The target was a bacterial protein annotated as glutathione S-transferase, possibly a single domain of it.

Target sequence: MTAPFILHIVPRSAWETAQSAGSYRGDTLDTEGFIHCSTVAQVLGPANIRFHGQQDLLLLRIDAGKVRSEIIYEDCYDSGDVFPHIYGLLNLDAVTEVIDFPPNQDGSFSLPSSLRG

Starting nanobody (VHH) binder, numbered sequentially along the chain: QLQLVESGGGLVQAGGSLRLSCTASGFAHAMGWFRQGPGKEREFVASIFVRVGITNYADSVKGRFTISRDNAKNTLYLQMNSLKSEDTAVYYCAAASLPRYDDSRLPEQYDYWGKGTRVTVSS

The predicted pose of the binder on its target:
């Protein structure tokens, strides 16, 4: 069973660049070979570890069924947790919602209200 | 275990060309070429992400070297043109069998290494 959507954390400026370019490449496609994504249950882990205190972040809500590039769920460190990875450019019409994702006062993150289930 | 076997090294005059090959025994997420010159540390030359075909090059080789892969033969190539004396090195094929969460230019991101093939560029 595929998840109905996946999430990607992105700086506002990078998203604006993608809108001008007509597709989203991200900062890791060229250096790591894929775009990092998360499920709703997973997203706060990477957010708190990698993005602590960062301002002007967005969450992209991505309809996995509309993504033209291959999505592979994989566990890169044999940790038991599999994460969705997009192997290629992200077509913008797969992004169904762009959600502001500011940190809390202590620099940690909480799920935006629109994603709370 | 992933096994890597390089070939194609040799002696060549400056301005000349060589093509290095590396045959892999299994699937890799990323493959690359590194080199170690006399008295120098091992350095990145080029890499390719197998699934997406995206390539990366060290600035010193851009425009002169081309990395490519024959998926049917599971073979990585490095076409080296316009060779210079500073390209003299042992060239190593490297592979990462699993995706890594850091830059593919870093040798630490590669789990498997060939024994190397020697390239000597004479003036």
């Amino acid at each position: 069973m595929t998840a109905p959507f996946i999430l990607h954390i992105v700086p506002r400026s990078a998203w604006e660049t993608a809108q001008s370019a007509g597709s989203y490449r991200g900062d890791t496609l060229d250096t790591e070979g894929f775009i990092h994504c998360s499920t709703v249950a997973q997203v706060l882990g990477p957010a708190n570890i990698r993005f602590h205190g960062q301002q002007d972040l967005l969450l992209l809500r991505i309809d996995a069924g509309k993504v033209r590039s291959e999505i592979i769920y994989e566990d890169c460190y044999d940790s038991g947790d599999v994460f969705p990875h997009i192997y290629g450019l992200l077509n913008l019409d797969a992004v169904t919602e762009v959600i502001d994702f500011p940190p809390n006062q202590d620099g940690s993150f909480s799920l935006p209200s629109s994603l709370r289930g | 275990q992933l096994q890597l076997v390089e070939s194609g090294g040799g002696l060549v005059q400056a301005g000349g060309s060589l093509r290095l090959s590396c045959t892999a025994s299994g699937f890799a997420h990323a493959m690359g070429w590194f080199r170690q010159g006399p008295g120098k540390e091992r350095e990145f030359v080029a890499s390719i992400f197998v699934r997406v075909g995206i390539t990366n090059y060290a600035d010193s080789v851009k425009g002169r070297f081309t990395i490519s892969r024959d998926n049917a033969k599971n073979t990585l190539y490095l076409q080296m043109n316009s060779l210079k004396s500073e390209d003299t090195a042992v060239y190593y094929c490297a592979a990462a069998s699993l995706p890594r969460y850091d830059d593919s230019r870093l040798p630490e991101q590669y789990d498997y290494w060939g024994k190397g093939t020697r390239v000597t560029v004479s003036s």

Every gain, loss and tie described here is a computational estimate, as is every structure, and none was measured.

The first variant carried Ile54→Val, at a binder residue that rested against Leu29 and Asp30 in a helix of the target. It came out behind the starting design in the prediction, so the start remained the running best. The valine variant could not be placed on the target with confidence. Valine is one carbon shorter than isoleucine and may have reached the helix less well.

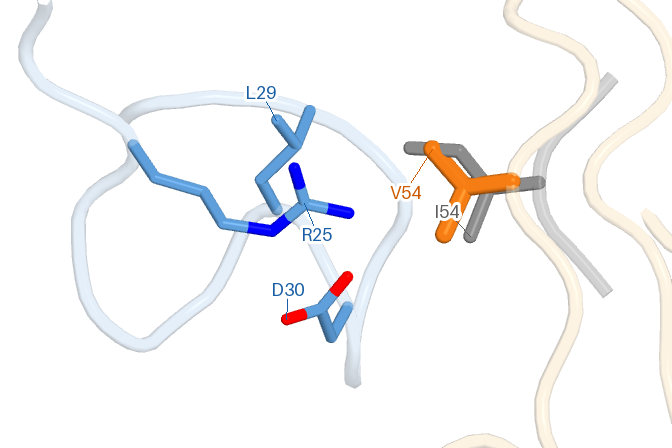
Ile54→Val beside target Arg25, Leu29 and Asp30, with the old side chain in gray, the new one in orange and the target's residues in blue. Here and below, any dashes link polar atoms that lie close in one sampled model; the text counts only contacts that most of the models share.

Ser104→Ile altered a binder residue whose backbone was hydrogen-bonded to the backbone of target Thr31. This variant outperformed the start in silico and became the running best. Ile104 kept the same bond, while binder Phe49 gained a contact with target Asp30 and binder Arg51 formed a salt bridge with target Glu70. A side chain branched at its first carbon restricts the backbone, so isoleucine may have helped by steadying the loop.

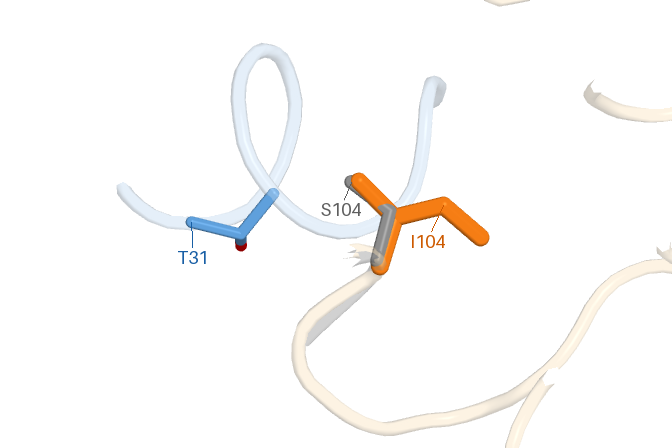
Ser104→Ile, shown with target Thr31.

Binder Pro99 lay against Phe34 and Cys76, both in target loops, and was changed by Pro99→Leu. The variant underperformed the running best in silico, and proline stayed. Leucine touched target Phe34 and Tyr77 and made a main-chain hydrogen bond with Cys76, but the binder shifted. Its Arg51 paired with target Glu74, its Val52 reached Gly33 and its His29 met Cys76. His29 also lost its hydrogen bond to the backbone of target Glu32 and its contacts with Phe34 and Tyr87, which probably outweighed the gains.

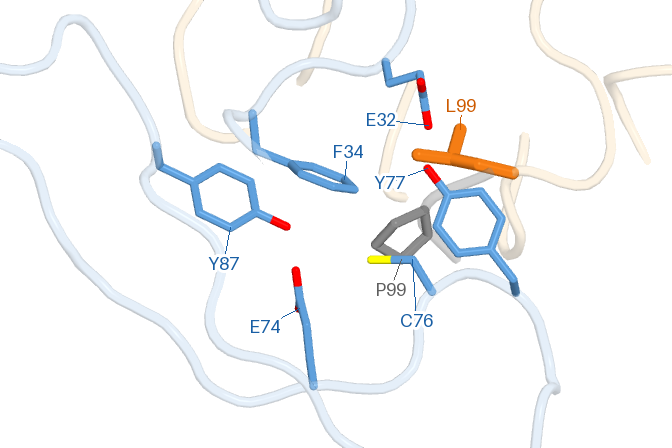
Pro99→Leu among target Glu32, Phe34, Glu74, Cys76, Tyr77 and Tyr87.

In Phe49→Val, the binder exchanged an aromatic ring that spanned target Asp30, Thr31, Glu32 and Gly33 for a small branched side chain. The prediction put this variant far behind the running best, and it was dropped. No reliable bound arrangement emerged. The broad ring presumably covered the end of the target helix in a way that valine could not.

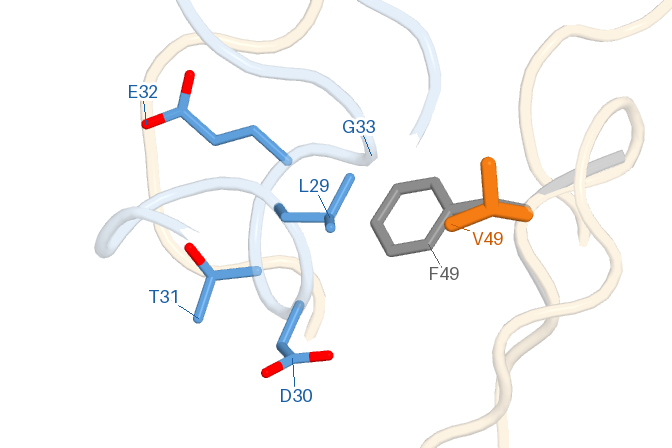
Phe49→Val laid onto the earlier design's pose, with target Leu29, Asp30, Thr31, Glu32 and Gly33.

Val52→Trp replaced a binder residue that leaned on Tyr87 in a target loop. In silico it underperformed by a large margin, leaving the running best unchanged. The modelled complex was too uncertain to assign new contacts. One plausible reading is that the space beside target Tyr87 accommodated a compact valine but had no room for an indole ring.

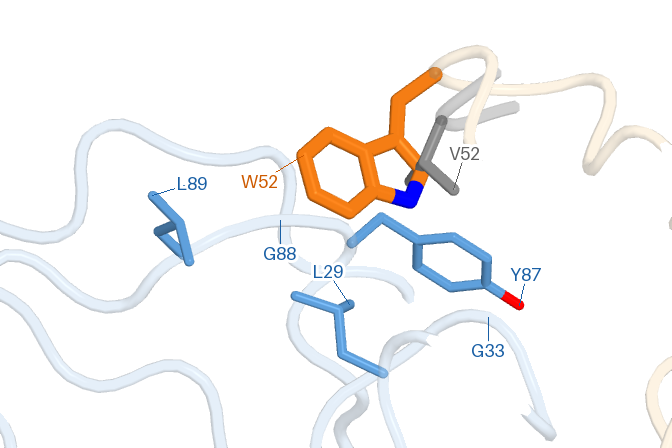
Val52→Trp near target Leu29, Gly33, Tyr87, Gly88 and Leu89.

The binder's Asp102 only grazed target Thr31 and Glu32, and Asp102→Gly removed its side chain. This variant came out ahead in the prediction and took over as the running best. The Gly102 backbone formed a hydrogen bond to target Glu32, while neighbouring binder Tyr101 lost its contacts with target Phe34 and Cys76 and a hydrogen bond to His85. Removing a negative charge near the glutamate, together with glycine's backbone freedom, may have let the loop settle closer to the helix.

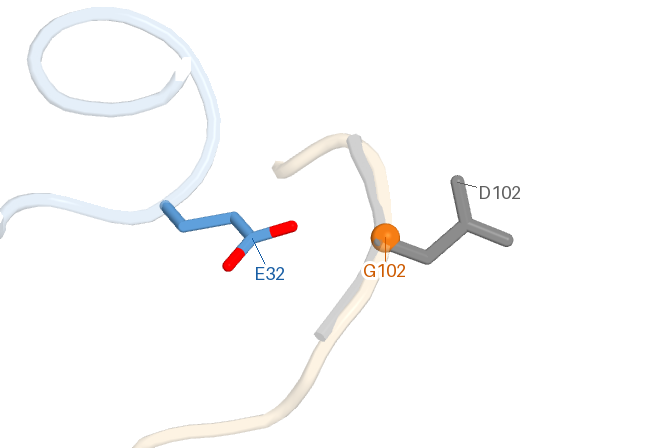
Asp102→Gly next to target Glu32.

Binder Tyr101 now touched target His36, Arg50 and Tyr77, with a hydrogen bond to Arg50. With Tyr101→Pro, the design came out about level with the running best in the prediction, and the replacement was not adopted. Proline contacted only target Tyr77. Either the tyrosine's other contacts contributed little, or the stiffness of proline made up for their loss.

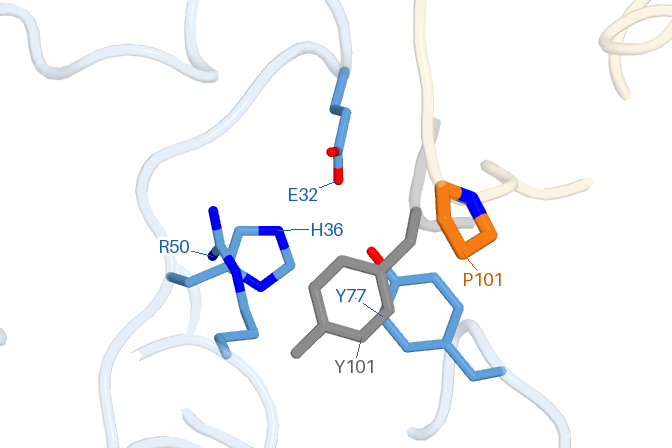
Tyr101→Pro with target Glu32, His36, Arg50 and Tyr77.

Leu98→Arg put a positive charge at a binder position that had no consistent contact with the target. The variant outperformed the running best in silico and was carried forward. Arginine had no consistent partner in this model either, so the contacts did not explain the result. A longer-range attraction to the acidic residues around the site is one possibility.

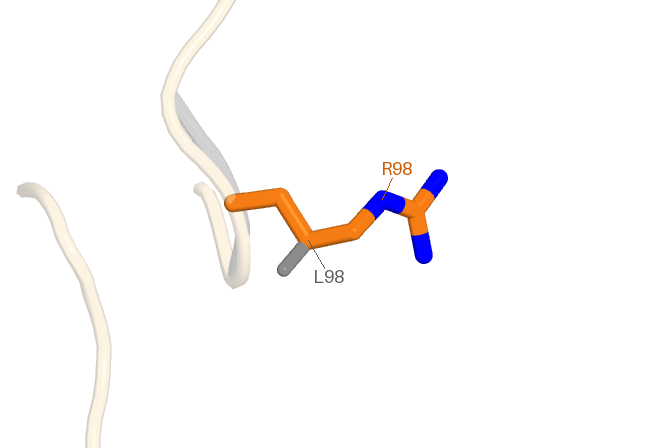
Leu98→Arg, with no target residue close enough to be drawn.

Asp103→Tyr was made where the binder's aspartate sat against target Thr31. It came out far behind in the prediction, and Asp103 was retained. Tyrosine merely brushed target Asp30 and Thr31. Binder Pro99 gained a contact with target Tyr77, but the hydrogen bonds from binder Asn56 to the target's Asp30 backbone and from binder Gly102 to target Glu32 disappeared, as did the contact of binder Tyr101 with target Arg50. The ring seems to have disturbed the fit along the helix.

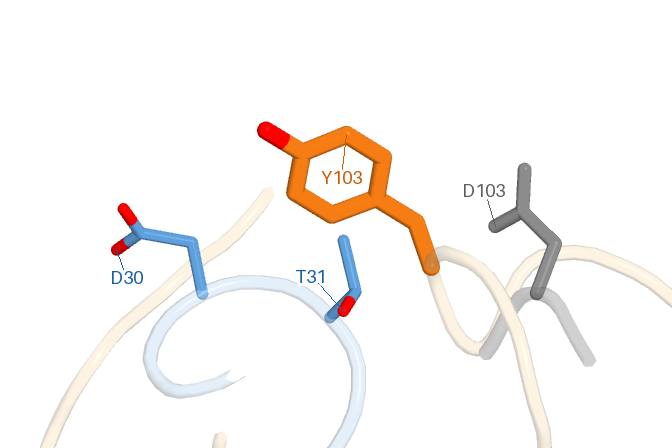
Asp103→Tyr with target Asp30 and Thr31, the old binder laid onto the new pose.

Tyr101→Pro was tried again, now in a binder carrying Arg98, where the tyrosine lay against target Glu32, Arg50 and Tyr77. The variant came out ahead in the prediction and became the running best. Pro101 nestled against target Cys76 as well as Tyr77, and this closer fit to the loop may account for the gain. The same replacement had been neutral before Arg98 was present, which suggests that its value depended on the rest of the binder loop.

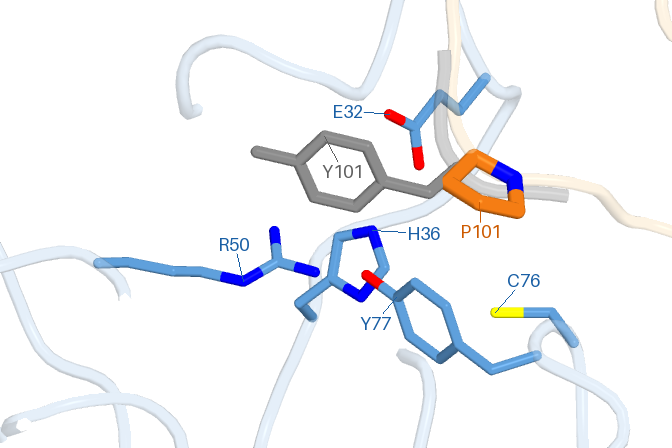
Tyr101→Pro with target Glu32, His36, Arg50, Cys76 and Tyr77.

Phe49→Thr placed a small polar side chain where the binder's ring covered target Asp30 through Gly33. It underperformed the running best heavily in silico and was set aside. Threonine reached only Gly33, and binder Val52 picked up a contact with target Gly88. Taken with the valine result at position 49, this suggests that a small side chain, polar or not, left too much of the helix end uncovered.

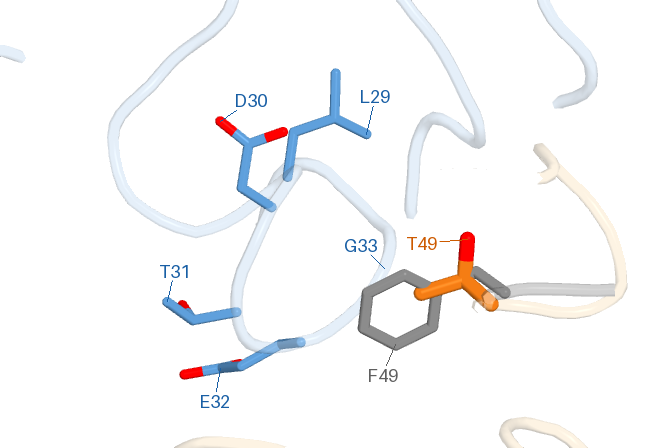
Phe49→Thr beside target Leu29, Asp30, Thr31, Glu32 and Gly33.

The binder's Pro101, in contact with target Cys76 and Tyr77, was the site of Pro101→Ile. The prediction placed the variant roughly even with the running best, which kept its proline. Isoleucine touched the same target residues. A modest nonpolar surface therefore seemed sufficient here, without a strict need for the proline ring.

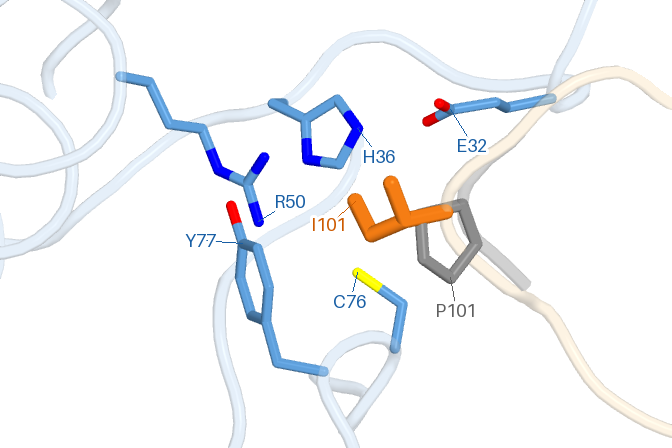
Pro101→Ile among target Glu32, His36, Arg50, Cys76 and Tyr77.

Ile104→Val shortened the binder residue that shared a main-chain hydrogen bond with target Thr31. The two designs performed about equally in silico, and isoleucine remained. Valine preserved the bond. Both side chains branch at their first carbon, consistent with the idea that this position worked through backbone shape more than side-chain length.

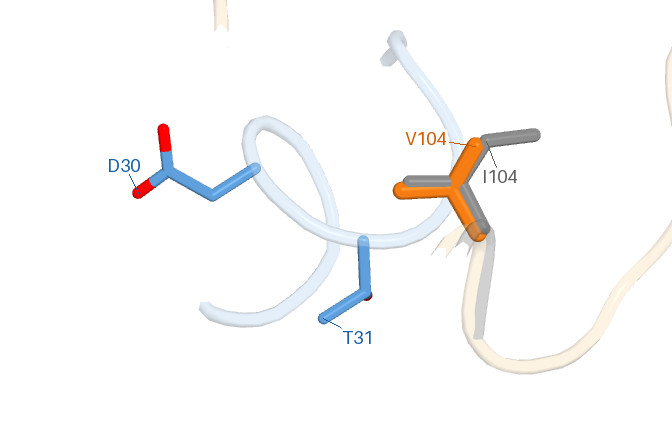
Ile104→Val near target Asp30 and Thr31.

With Asp103→Ser, a small neutral residue took the place of the binder aspartate that rested on target Thr31. This variant came out behind the running best in the prediction and was not kept. Serine made only glancing contact with Thr31, and the hydrogen bond from the binder's Gly102 backbone to target Glu32 was lost. Since tyrosine had cost the same bond, bulk alone was unlikely to explain this position's sensitivity.

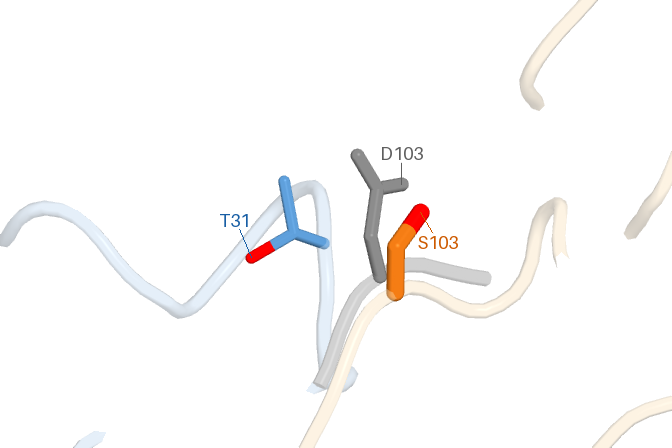
Asp103→Ser, shown with target Thr31.

Val52→Ala trimmed the binder side chain next to target Tyr87 to a methyl group. It underperformed in silico, so valine stayed. Alanine still touched Tyr87, but binder His29 no longer did, and binder Pro99 and Pro101 lost contact with target Glu74 and Cys76, respectively. With both alanine and tryptophan disfavored, valine's intermediate size may have helped to seat the binder across the site.

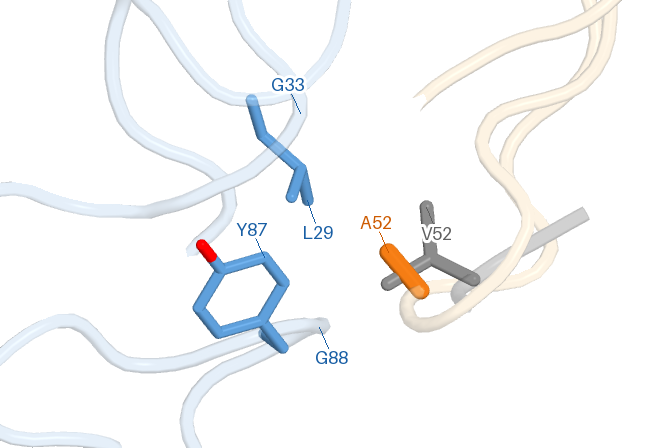
Val52→Ala near target Leu29, Gly33, Tyr87 and Gly88.

Asp103→Gly removed the binder side chain lying against target Thr31. The variant fell far behind the running best in the prediction and was discarded. Glycine hardly met Thr31, the bond from binder Gly102 to target Glu32 was again missing, and binder Pro99 and Pro101 came away from target Glu74 and Cys76. Every replacement tried at 103 lost that bond, so aspartate probably helped to hold the loop in shape, with glycine's flexibility perhaps adding to the cost.

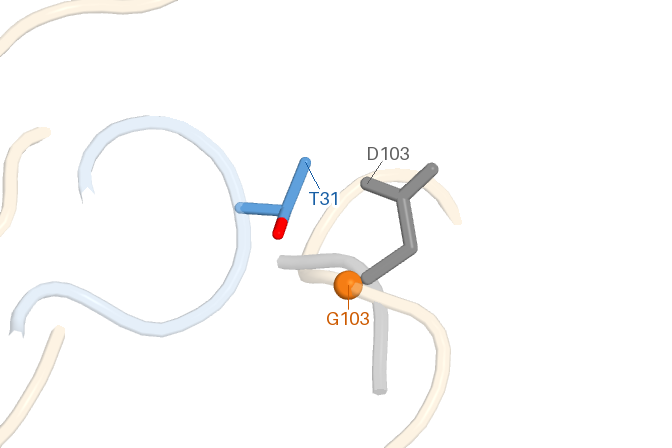
Asp103→Gly next to target Thr31.

Arg98→His changed a binder residue that, in the model of the current running best, formed a salt bridge with target Asp78. The variant came out neither clearly ahead nor behind in the prediction, and arginine was kept. Histidine had no lasting contact with the target, so the salt bridge appeared dispensable. The earlier gain at 98 may have owed more to exchanging leucine for a polar residue than to a particular charge pair.

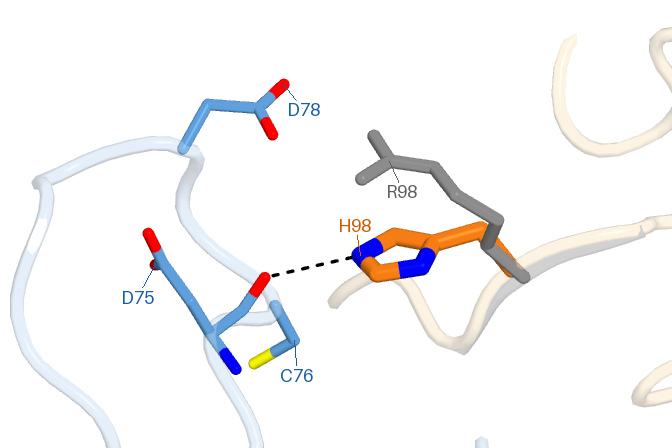
Arg98→His with target Asp75, Cys76 and Asp78.

The best design overall combined Leu98→Arg, Tyr101→Pro, Asp102→Gly and Ser104→Ile. It came out far ahead of the start in the prediction, and its interface was modelled with confidence.

Final sequence: QLQLVESGGGLVQAGGSLRLSCTASGFAHAMGWFRQGPGKEREFVASIFVRVGITNYADSVKGRFTISRDNAKNTLYLQMNSLKSEDTAVYYCAAASRPRPGDIRLPEQYDYWGKGTRVTVSS

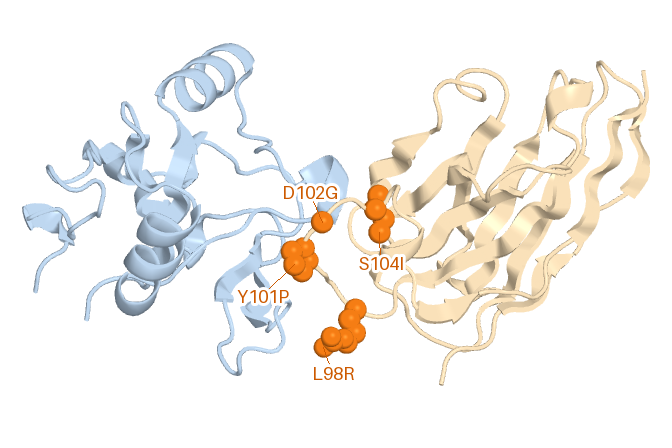
The whole final complex, with the target in pale blue, the binder in pale orange and the side chains that differ from the start as orange spheres.

The predictions favored a binder that closely followed the target's Leu29 to Gly33 stretch, at the end of a helix. Binder Phe49 covered it with a broad aromatic ring, and Ile54 suited target Leu29 and Asp30 better than the shorter valine did. Binder His29 and Asn56 hydrogen-bonded to the target backbone there, and Arg51 paired with target Glu70 nearby, although these positions were never varied. Beside target Tyr87, a medium-sized nonpolar valine was preferred at binder position 52.

In the binder loop from 98 to 104, the predictions favored arginine or histidine at 98, proline at 99, and proline or isoleucine at 101 against target Cys76 and Tyr77. They also favored glycine at 102 for its backbone bond to target Glu32, aspartate at 103 against target Thr31, and isoleucine or valine at 104. The replacements most to avoid, by their predicted cost, were small residues at 49, tryptophan at 52, and tyrosine or glycine at 103. Alanine at 52, valine at 54, leucine at 99, aspartate at 102 and serine at 103 or 104 were also disfavored, though less severely.